# Fitting a nanobody to a mixed surface on CbpM

The site on the gammaproteobacterial chaperone modulator CbpM posed a chemical problem: its largely helical surface set aromatic and aliphatic side chains among arginines and glutamates. A binder had to cover the nonpolar patches without burying a charge that lacked a partner. All structures and outcomes here came from computer modelling of the interface, and none was measured.

The target sequence: MADEFEVTFTVTEFCRYVGISHDELQEIVGLGVVEPKKTQTTEWCFDHEALCVVRRATQLHRELDLDWSGIAVALTLMGNIEQLRDENQRLRRQLRRFLTDRPAS

The starting nanobody (VHH): QVQLQESGGGLVQAGSSLRLACAATGSISRLIGMGWYRQAPGKQRGMVAIINEDGIPLYADSVKGRFTISRDNAKNTVYLQMNSLKPEDTATYYCHAAVLEDDGGLVGDYDYWGQGTQVTVSS

Co-folded model of the target and the binder:
């Protein structure tokens, strides 16, 4: 059911906004960086989350001089780093609790 | 750090127009995008219109042809001209800014949100 705030973009709109070619978008989709939504006509469309992901990918492409395969790996590694940082913080909080919560025996 | 100030909301009758403005202030390195989102009671916040630093806009399908987004880069201000308003446009409208931090390394995006301005369209 369509919500009045549901937002999707055509391939043309998406490519124009993020500044990439159709061929580049096909490569990015083929690498799994973003997943297009299906339409009734089987044409690709993209939501706002996809826009944010590809904007970041395009920035990395400019900054790192990597091909799109390299960008896909970089995004995965960045996600892993964030996950590890979160876990490290959790473990540090647990360690502090044990050090301050030790029973006097 | 960036602050967003919205203005221009209000109560209007269907078919009327409103113009929203949002000014970004503070320590702004590079303002790569600004836009408007809205949230009606009982619904999720959704994108209405966004505009990148090159002035290229994107619109939600529900507002295409009725709303126009524009950006004044000298003032770091985004405007939303809302024409032919419908009761379905009733929502709290939030300004959004995407800011690129210039720290000499890999660049991170930071998202800033306004406090929201109410738009109510009576039938």
């Amino acid at each position: 059911m369509a919500d009045e705030f549901e937002v999707t973009f055509t391939v043309t709109e998406f490519c124009r906004y993020v500044g990439i070619s159709h061929d580049e978008l096909q490569e990015i989709v083929g690498l799994g960086v973003v997943e297009p939504k299906k339409t009734q006509t089987t044409e690709w469309c993209f939501d706002h989350e996809a826009l944010c992901v590809v904007r970041r990918a395009t920035q990395l492409h400019r900054e790192l001089d990597l091909d799109w395969s390299g960008i896909a790996v970089a995004l995965t590694l960045m996600g892993n780093i964030e996950q590890l940082r979160d876990e490290n913080q959790r473990l540090r909080r647990q360690l502090r609790r044990f050090l301050t919560d030790r029973p006097a025996s | 750090q960036v602050q967003l100030q919205e203005s221009g909301g209000g109560l209007v009758q269907a078919g009327s127009s409103l113009r929203l403005a949002c000014a970004a202030t503070g320590s702004i390195s590079r303002l790569i995008g600004m836009g408007w989102y809205r949230q009606a009671p009982g619904k999720q916040r959704g994108m209405v219109a966004i505009i990148n630093e090159d002035g290229i806009p994107l619109y939600a399908d529900s507002v295409k042809g009725r709303f126009t987004i524009s950006r004044d880069n000298a003032k770091n201000t985004v405007y939303l001209q809302m024409n032919s308003l419908k009761p379905e446009d009733t929502a709290t409208y939030y300004c959004h800014a995407a800011v690129l931090e210039d720290d000499g390394g890999l660049v991170g995006d930071y998202d800033y949100w306004g406090q929201g301005t109410q738009v109510t369209v009576s039938s």

Residues are numbered sequentially along each chain, not by an antibody convention. In the starting model, the binder's CDR2 gathered around target Y17, its framework met target F5, F9 and H48, and its CDR3 reached target R55 and Q59. A script chose the binder mutations, and each variant was compared with the working design, the best one up to that point.

## CDR2 and CDR3, from target Y17 to R55

The variant with I51F, I56L and A98W ranked far worse. In the binder's CDR2, I56 had rested against target R16 and Y17, while I51 only grazed Y17. A98 in CDR3 lay at the edge of target R55. Two large rings may have been too much to accommodate, but the model found no reliable placement for the variant, and no single mutation could be blamed.

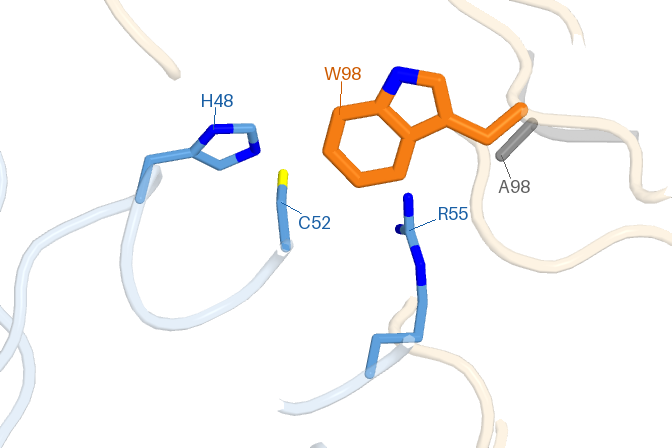
A98W near target H48, C52 and R55, with the variant laid onto the earlier pose; close-ups show the old side chain in gray, the new in orange and the target in blue. Throughout, dashed lines are the polar contacts of just the one model drawn; the description keeps to bonds found in a majority of the models.

With Y59Q, L100F and D109G, predicted binding was essentially unchanged. In CDR3, phenylalanine kept the leucine's contact with target Q59 and also reached target L60 and E63, while glycine gave up the aspartate's salt bridge to target R55. Binder position 59 lost only a faint touch on target F9. Gains and losses may have cancelled, or each may have mattered little.

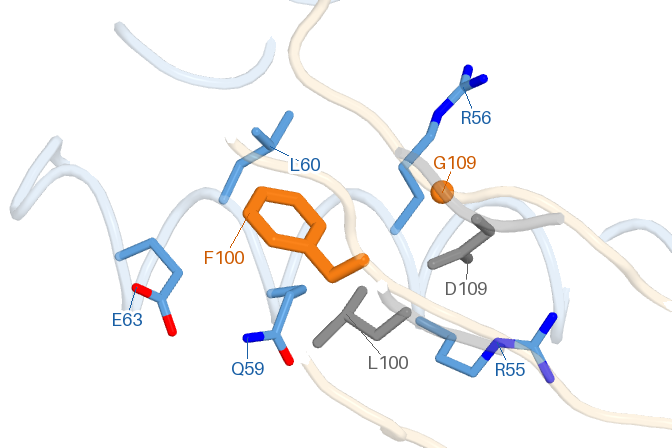
L100F and D109G beside target R55, R56, Q59, L60 and E63.

I51V with L58D greatly reduced predicted binding, leaving no dependable pose. Binder L58 had nestled among target F9, E13, Y17 and L51. An aspartate there would bring a negative charge into a mostly nonpolar patch, next to a glutamate. That seemed a likelier cause than trimming the marginal binder I51, though the two were not separated.

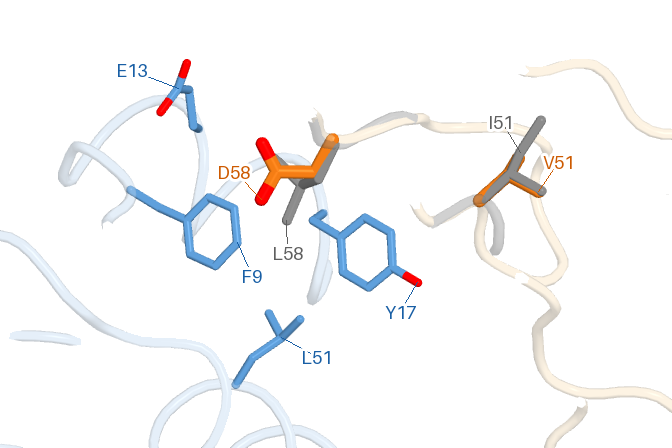
L58D and I51V, laid onto the earlier pose, with target F9, E13, Y17 and L51.

The combination of N52A, A98N and V107T was predicted to be very harmful, and the complex became uncertain. Binder N52 had lain against target Y17 and hydrogen-bonded to its backbone, a bond that alanine's methyl group cannot make. The CDR3 mutations added polarity at positions that had only brushed target R55 and E63, and they may have contributed too.

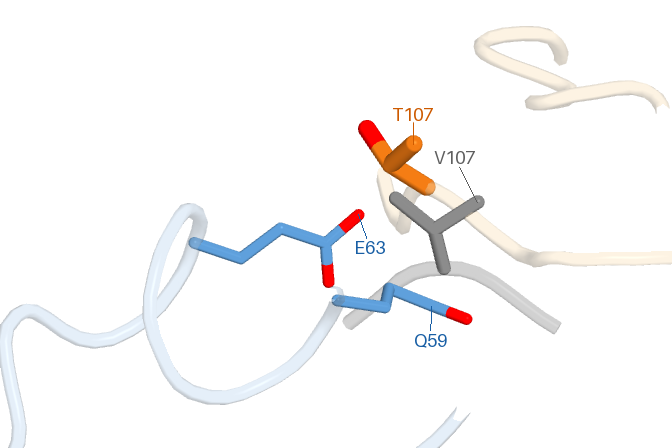
V107T shown with target Q59 and E63.

I50E with N52V also ranked far worse, with no trustworthy placement. Both CDR2 residues had been in contact with target Y17. Glutamate put a charge where a hydrocarbon had met the tyrosine, and valine removed the amide that bonded to its backbone. Either could plausibly have disrupted the fit.

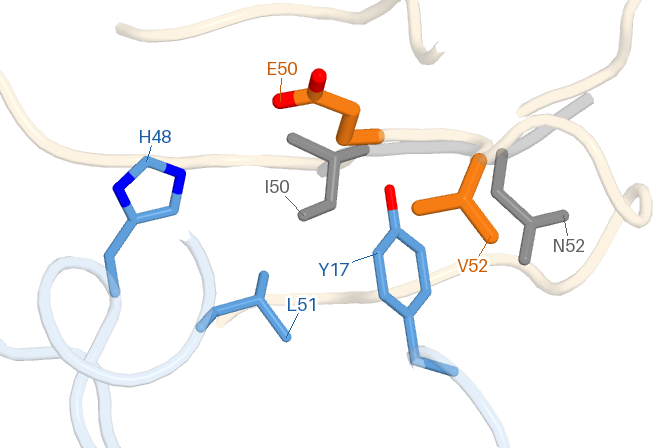
I50E and N52V, laid onto the earlier pose, near target Y17, H48 and L51.

## The CDR1 and CDR3 side of the interface

D109L improved predicted binding and became the working design. It exchanged a CDR3 salt bridge with target R55 for only a glancing contact, so the contacts did not explain the gain. An exposed salt bridge can be worth little, because both partners must give up some of their water to form it.

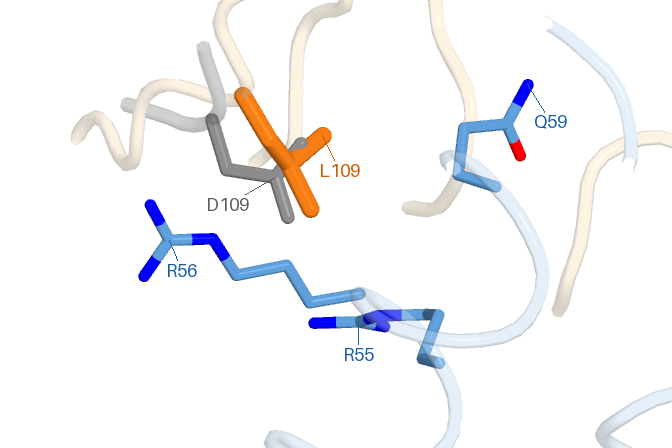
D109L beside target R55, R56 and Q59.

Next, G33E with L100V ranked better, and both were carried forward. In CDR1, glycine had made no lasting contact. The glutamate hydrogen-bonded to target Y17, lay along target R55 and formed a salt bridge with it, linking two parts of the site. Binder D111 also paired with that arginine. The smaller valine at binder position 100 kept target Q59 but let go of target E63, which the leucine had by then been touching. The new polar network was the likelier source of the gain, although neither mutation was tested alone.

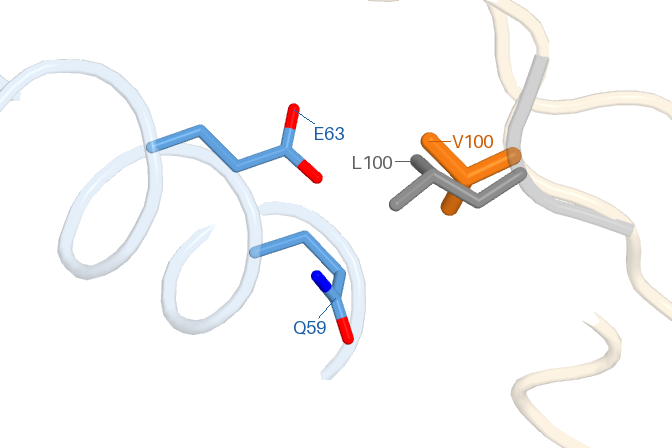
L100V with target Q59 and E63.

S29L was predicted to be harmless but no help, and was not kept. Neither serine nor leucine at this CDR1 position held on to the target, so the added hydrophobic surface had nothing to cover. Binder V100 lost its contact with target Q59, at no evident cost.

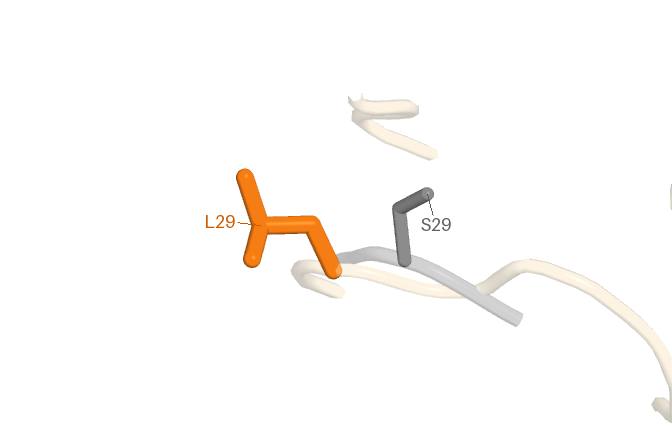
S29L, with no target residue close enough to be drawn.

## Around target Y17

N52D on its own sharply reduced predicted binding, and no convincing pose remained. Aspartate is almost the same shape as asparagine, but it is charged and lacks the amide's hydrogen-bond donor. The result suggested that binder N52 donated its bond to the backbone of target Y17, or that a charge was unwelcome against that residue. Matching the size was not enough.

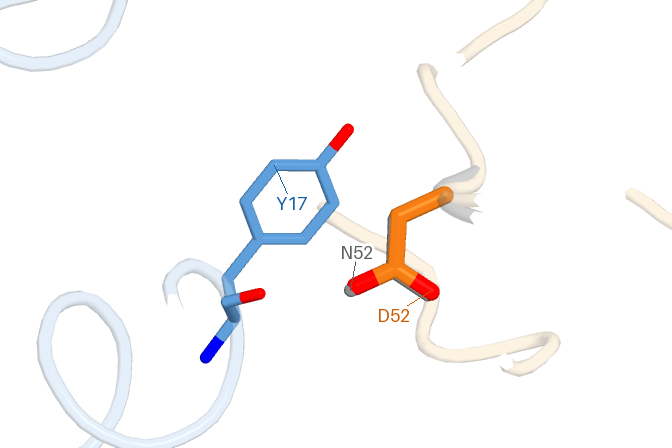
N52D, laid onto the earlier pose, beside target Y17.

## CDR3 and the target's helices

P57A, V107L and L109D together were predicted to be helpful and gave the new working design. Binder V107 had been resting on target L60. The longer leucine instead lay against target I81 and R85, with a backbone hydrogen bond to R85. Binder position 109 returned to aspartate, losing the leucine's contact with target R56 without regaining its old salt bridge, and binder position 57 lost a slight touch on target Y17.

Elsewhere, binder A98 and Y110 engaged target R55, and binder R30 settled against target R62. Binder L58 left target L51, and binder K64 lost its salt bridge with target E13. A reseated CDR3 could account for the gain, but no one mutation could be credited.

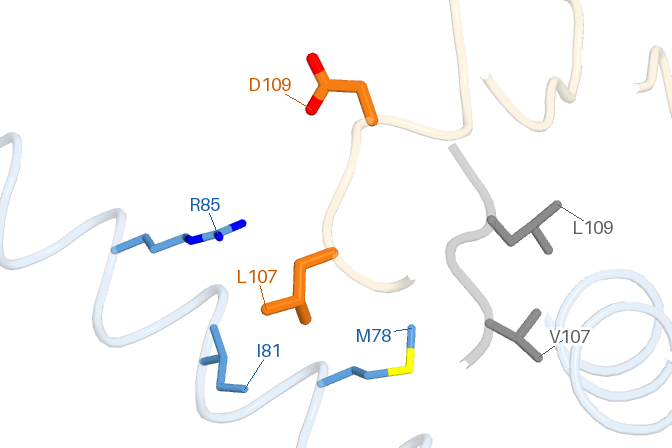
V107L and L109D with target M78, I81 and R85, the old binder laid onto the new pose.

Y110G ranked worse. This CDR3 tyrosine had hydrogen-bonded to target R55 and leaned on target R56, and glycine did neither. Binder R30, A98 and V100 also lost contacts, which suggested that the ring helped to seat this whole side. Binder R38 met target E4 and binder K64 regained target E13, but these did not compensate.

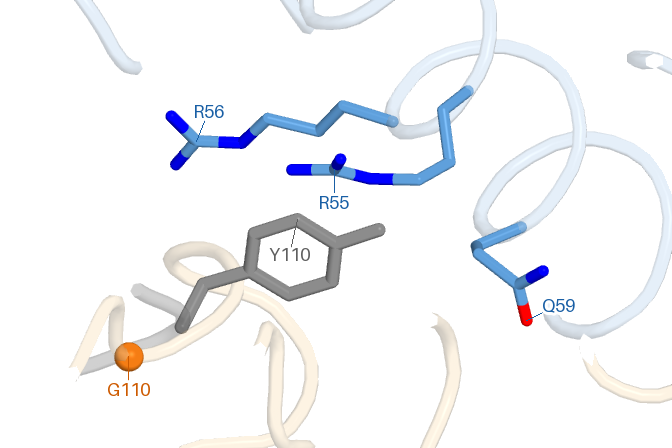
Y110G beside target R55, R56 and Q59.

For N52I with V100K, predicted binding was greatly reduced and the binder could not be placed with confidence. Isoleucine removed the CDR2 hydrogen bond to target Y17. Lysine replaced a compact contact on target Q59 with a long, positive side chain near arginine-rich surface. Since a mutation at binder position 52 had already been enough to lose the pose, the lysine's own effect remained unknown.

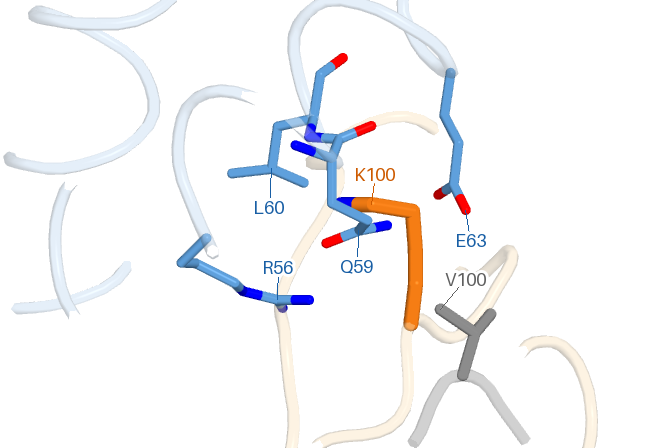
V100K, laid onto the earlier pose, with target R56, Q59, L60 and E63.

The set R30D, V100T and Y110Q was predicted to be harmful. Binder R30 had lain against target R62 despite their like charges, so aspartate might have seemed a natural partner, but it made no lasting contact. Threonine only skimmed target Q59, and glutamine kept neither of the tyrosine's contacts with target R55 and R56. Binder E33 gained a hydrogen bond to target H48 but lost its packing against target Y17 and R55. Removing the tyrosine could explain much of the decline, as it had been costly alone.

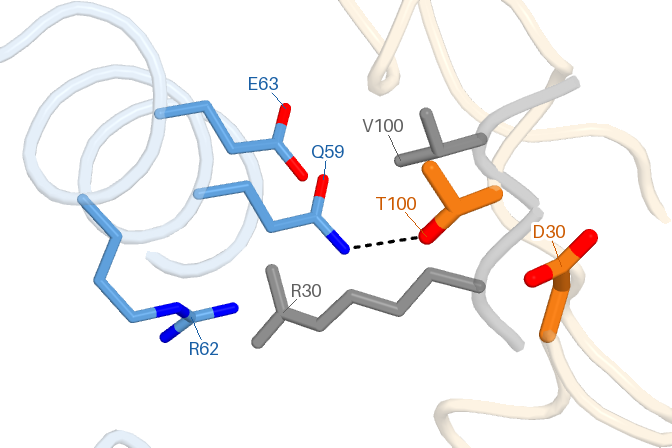
R30D and V100T near target Q59, R62 and E63.

## Between target R55 and Y17

E33F with A98V ranked far worse and yielded no credible pose. Phenylalanine could supply neither binder E33's hydrogen bond to target Y17 nor its salt bridge to target R55, and valine added bulk where binder A98 already touched that arginine. Earlier designs had docked with glycine at position 33, so crowding probably played a part beyond the lost bonds.

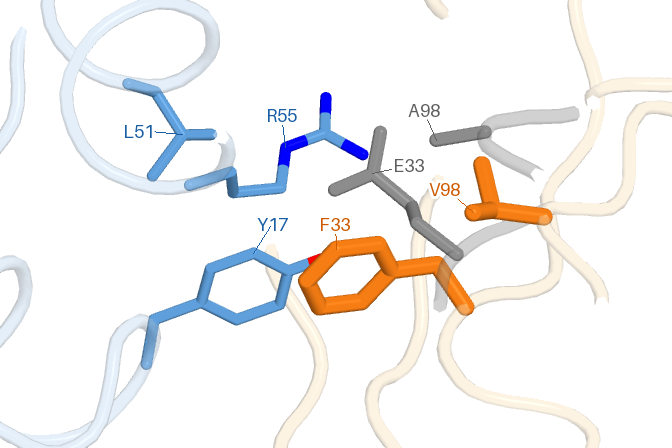
E33F and A98V with target Y17, L51 and R55.

Predicted binding was likewise much reduced by N52F with I56E, and the placement was again uncertain. Binder I56 had covered target R16 and Y17. Glutamate might in principle pair with the arginine, but it would offer the tyrosine a poorer nonpolar surface. With a bulky ring also replacing binder N52's amide, the glutamate could not be judged separately.

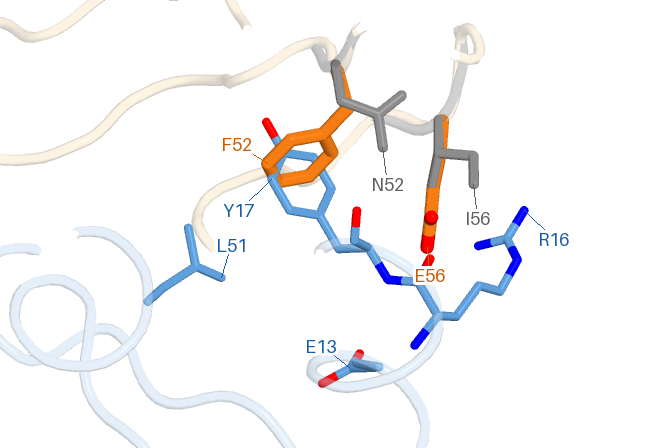
I56E and N52F, laid onto the earlier pose, near target E13, R16, Y17 and L51.

I50A with I51L was predicted to be very harmful, mild as it looked. Alanine still met target Y17 and leucine still grazed it, but the binder shifted. Binder L58 and A60 picked up target L51 and V7, while binder D61 came close to the like-charged target E13. Binder R30, M47 and L107 lost their packing against target R62, H48 and I81, respectively. The isoleucines may have set the shape of CDR2, and with it the angle of the whole binder.

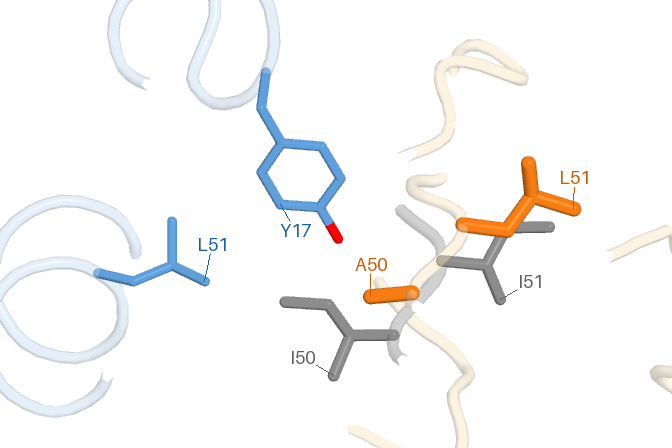
I50A and I51L with target Y17 and L51.

## The edge by target R56

S29F with D109E ranked worse. The CDR1 phenylalanine, like the serine before it, found no lasting partner. The longer CDR3 glutamate reached where aspartate had not, forming salt bridges with target R55 and R56. However, binder R30, E33 and A98 lost packing against target R62, Y17 and R55, respectively, while binder L58 and K64 regained target E13. The new bridges may have come at the expense of a closer fit, though the phenylalanine was not ruled out.

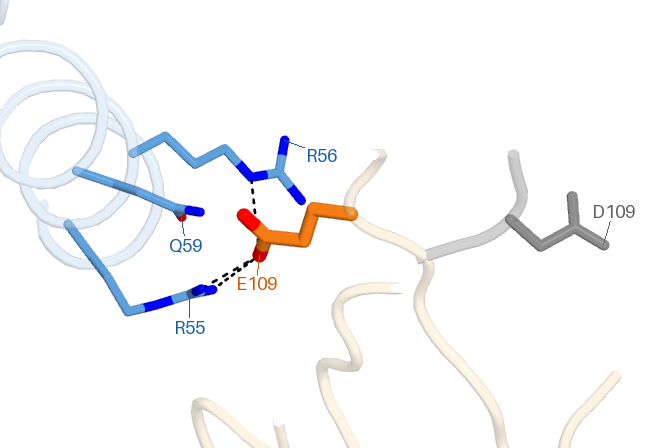
D109E with target R55, R56 and Q59, the old binder laid onto the new pose.

## What the predictions favored on CbpM

The best design overall came from the variant with P57A, V107L and L109D. It differed from the start by G33E, P57A, L100V and V107L, with position 109 back at aspartate. It ranked far better than the starting nanobody, and its predicted interface was of moderate confidence.

Its sequence: QVQLQESGGGLVQAGSSLRLACAATGSISRLIEMGWYRQAPGKQRGMVAIINEDGIALYADSVKGRFTISRDNAKNTVYLQMNSLKPEDTATYYCHAAVVEDDGGLLGDYDYWGQGTQVTVSS

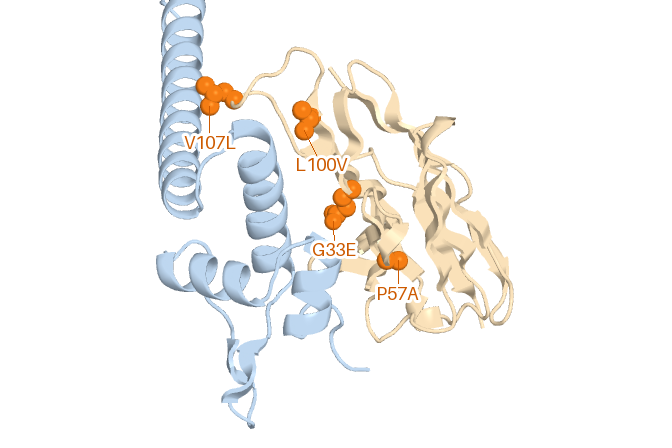
The whole final complex, with the target in pale blue, the binder in pale orange and side chains that differ from the start as orange spheres.

Around target Y17, the predictions favored a neutral amide at binder position 52, surrounded by aliphatic side chains at 50, 56 and 58, with isoleucine kept at 51. Every variant that replaced N52 lost its pose. The evidence for its neighbors came only from combined mutations. Binder Y37, K43 and M47 supplied framework contacts to target H48, F5 and F9, but were never varied.

Around target R55, the favored design offered glutamate at binder position 33, a small alanine at 98, tyrosine at 110 and aspartate at 111. Of these, only the tyrosine was tested alone. Binder position 100 accepted nonpolar side chains of several sizes against target Q59, and leucine at 107 extended the interface to target I81 and R85.

The predictions argued against adding charges to the CDR2 patch, crowding binder positions 33 and 98, or removing binder Y110. Larger hydrophobic residues at binder position 29 brought no benefit, and salt bridges from position 109 were no guide to rank. The modelled target favored a snug, uncharged CDR2 surface around Y17, together with a well-placed acid and an aromatic hydrogen-bonding partner for R55.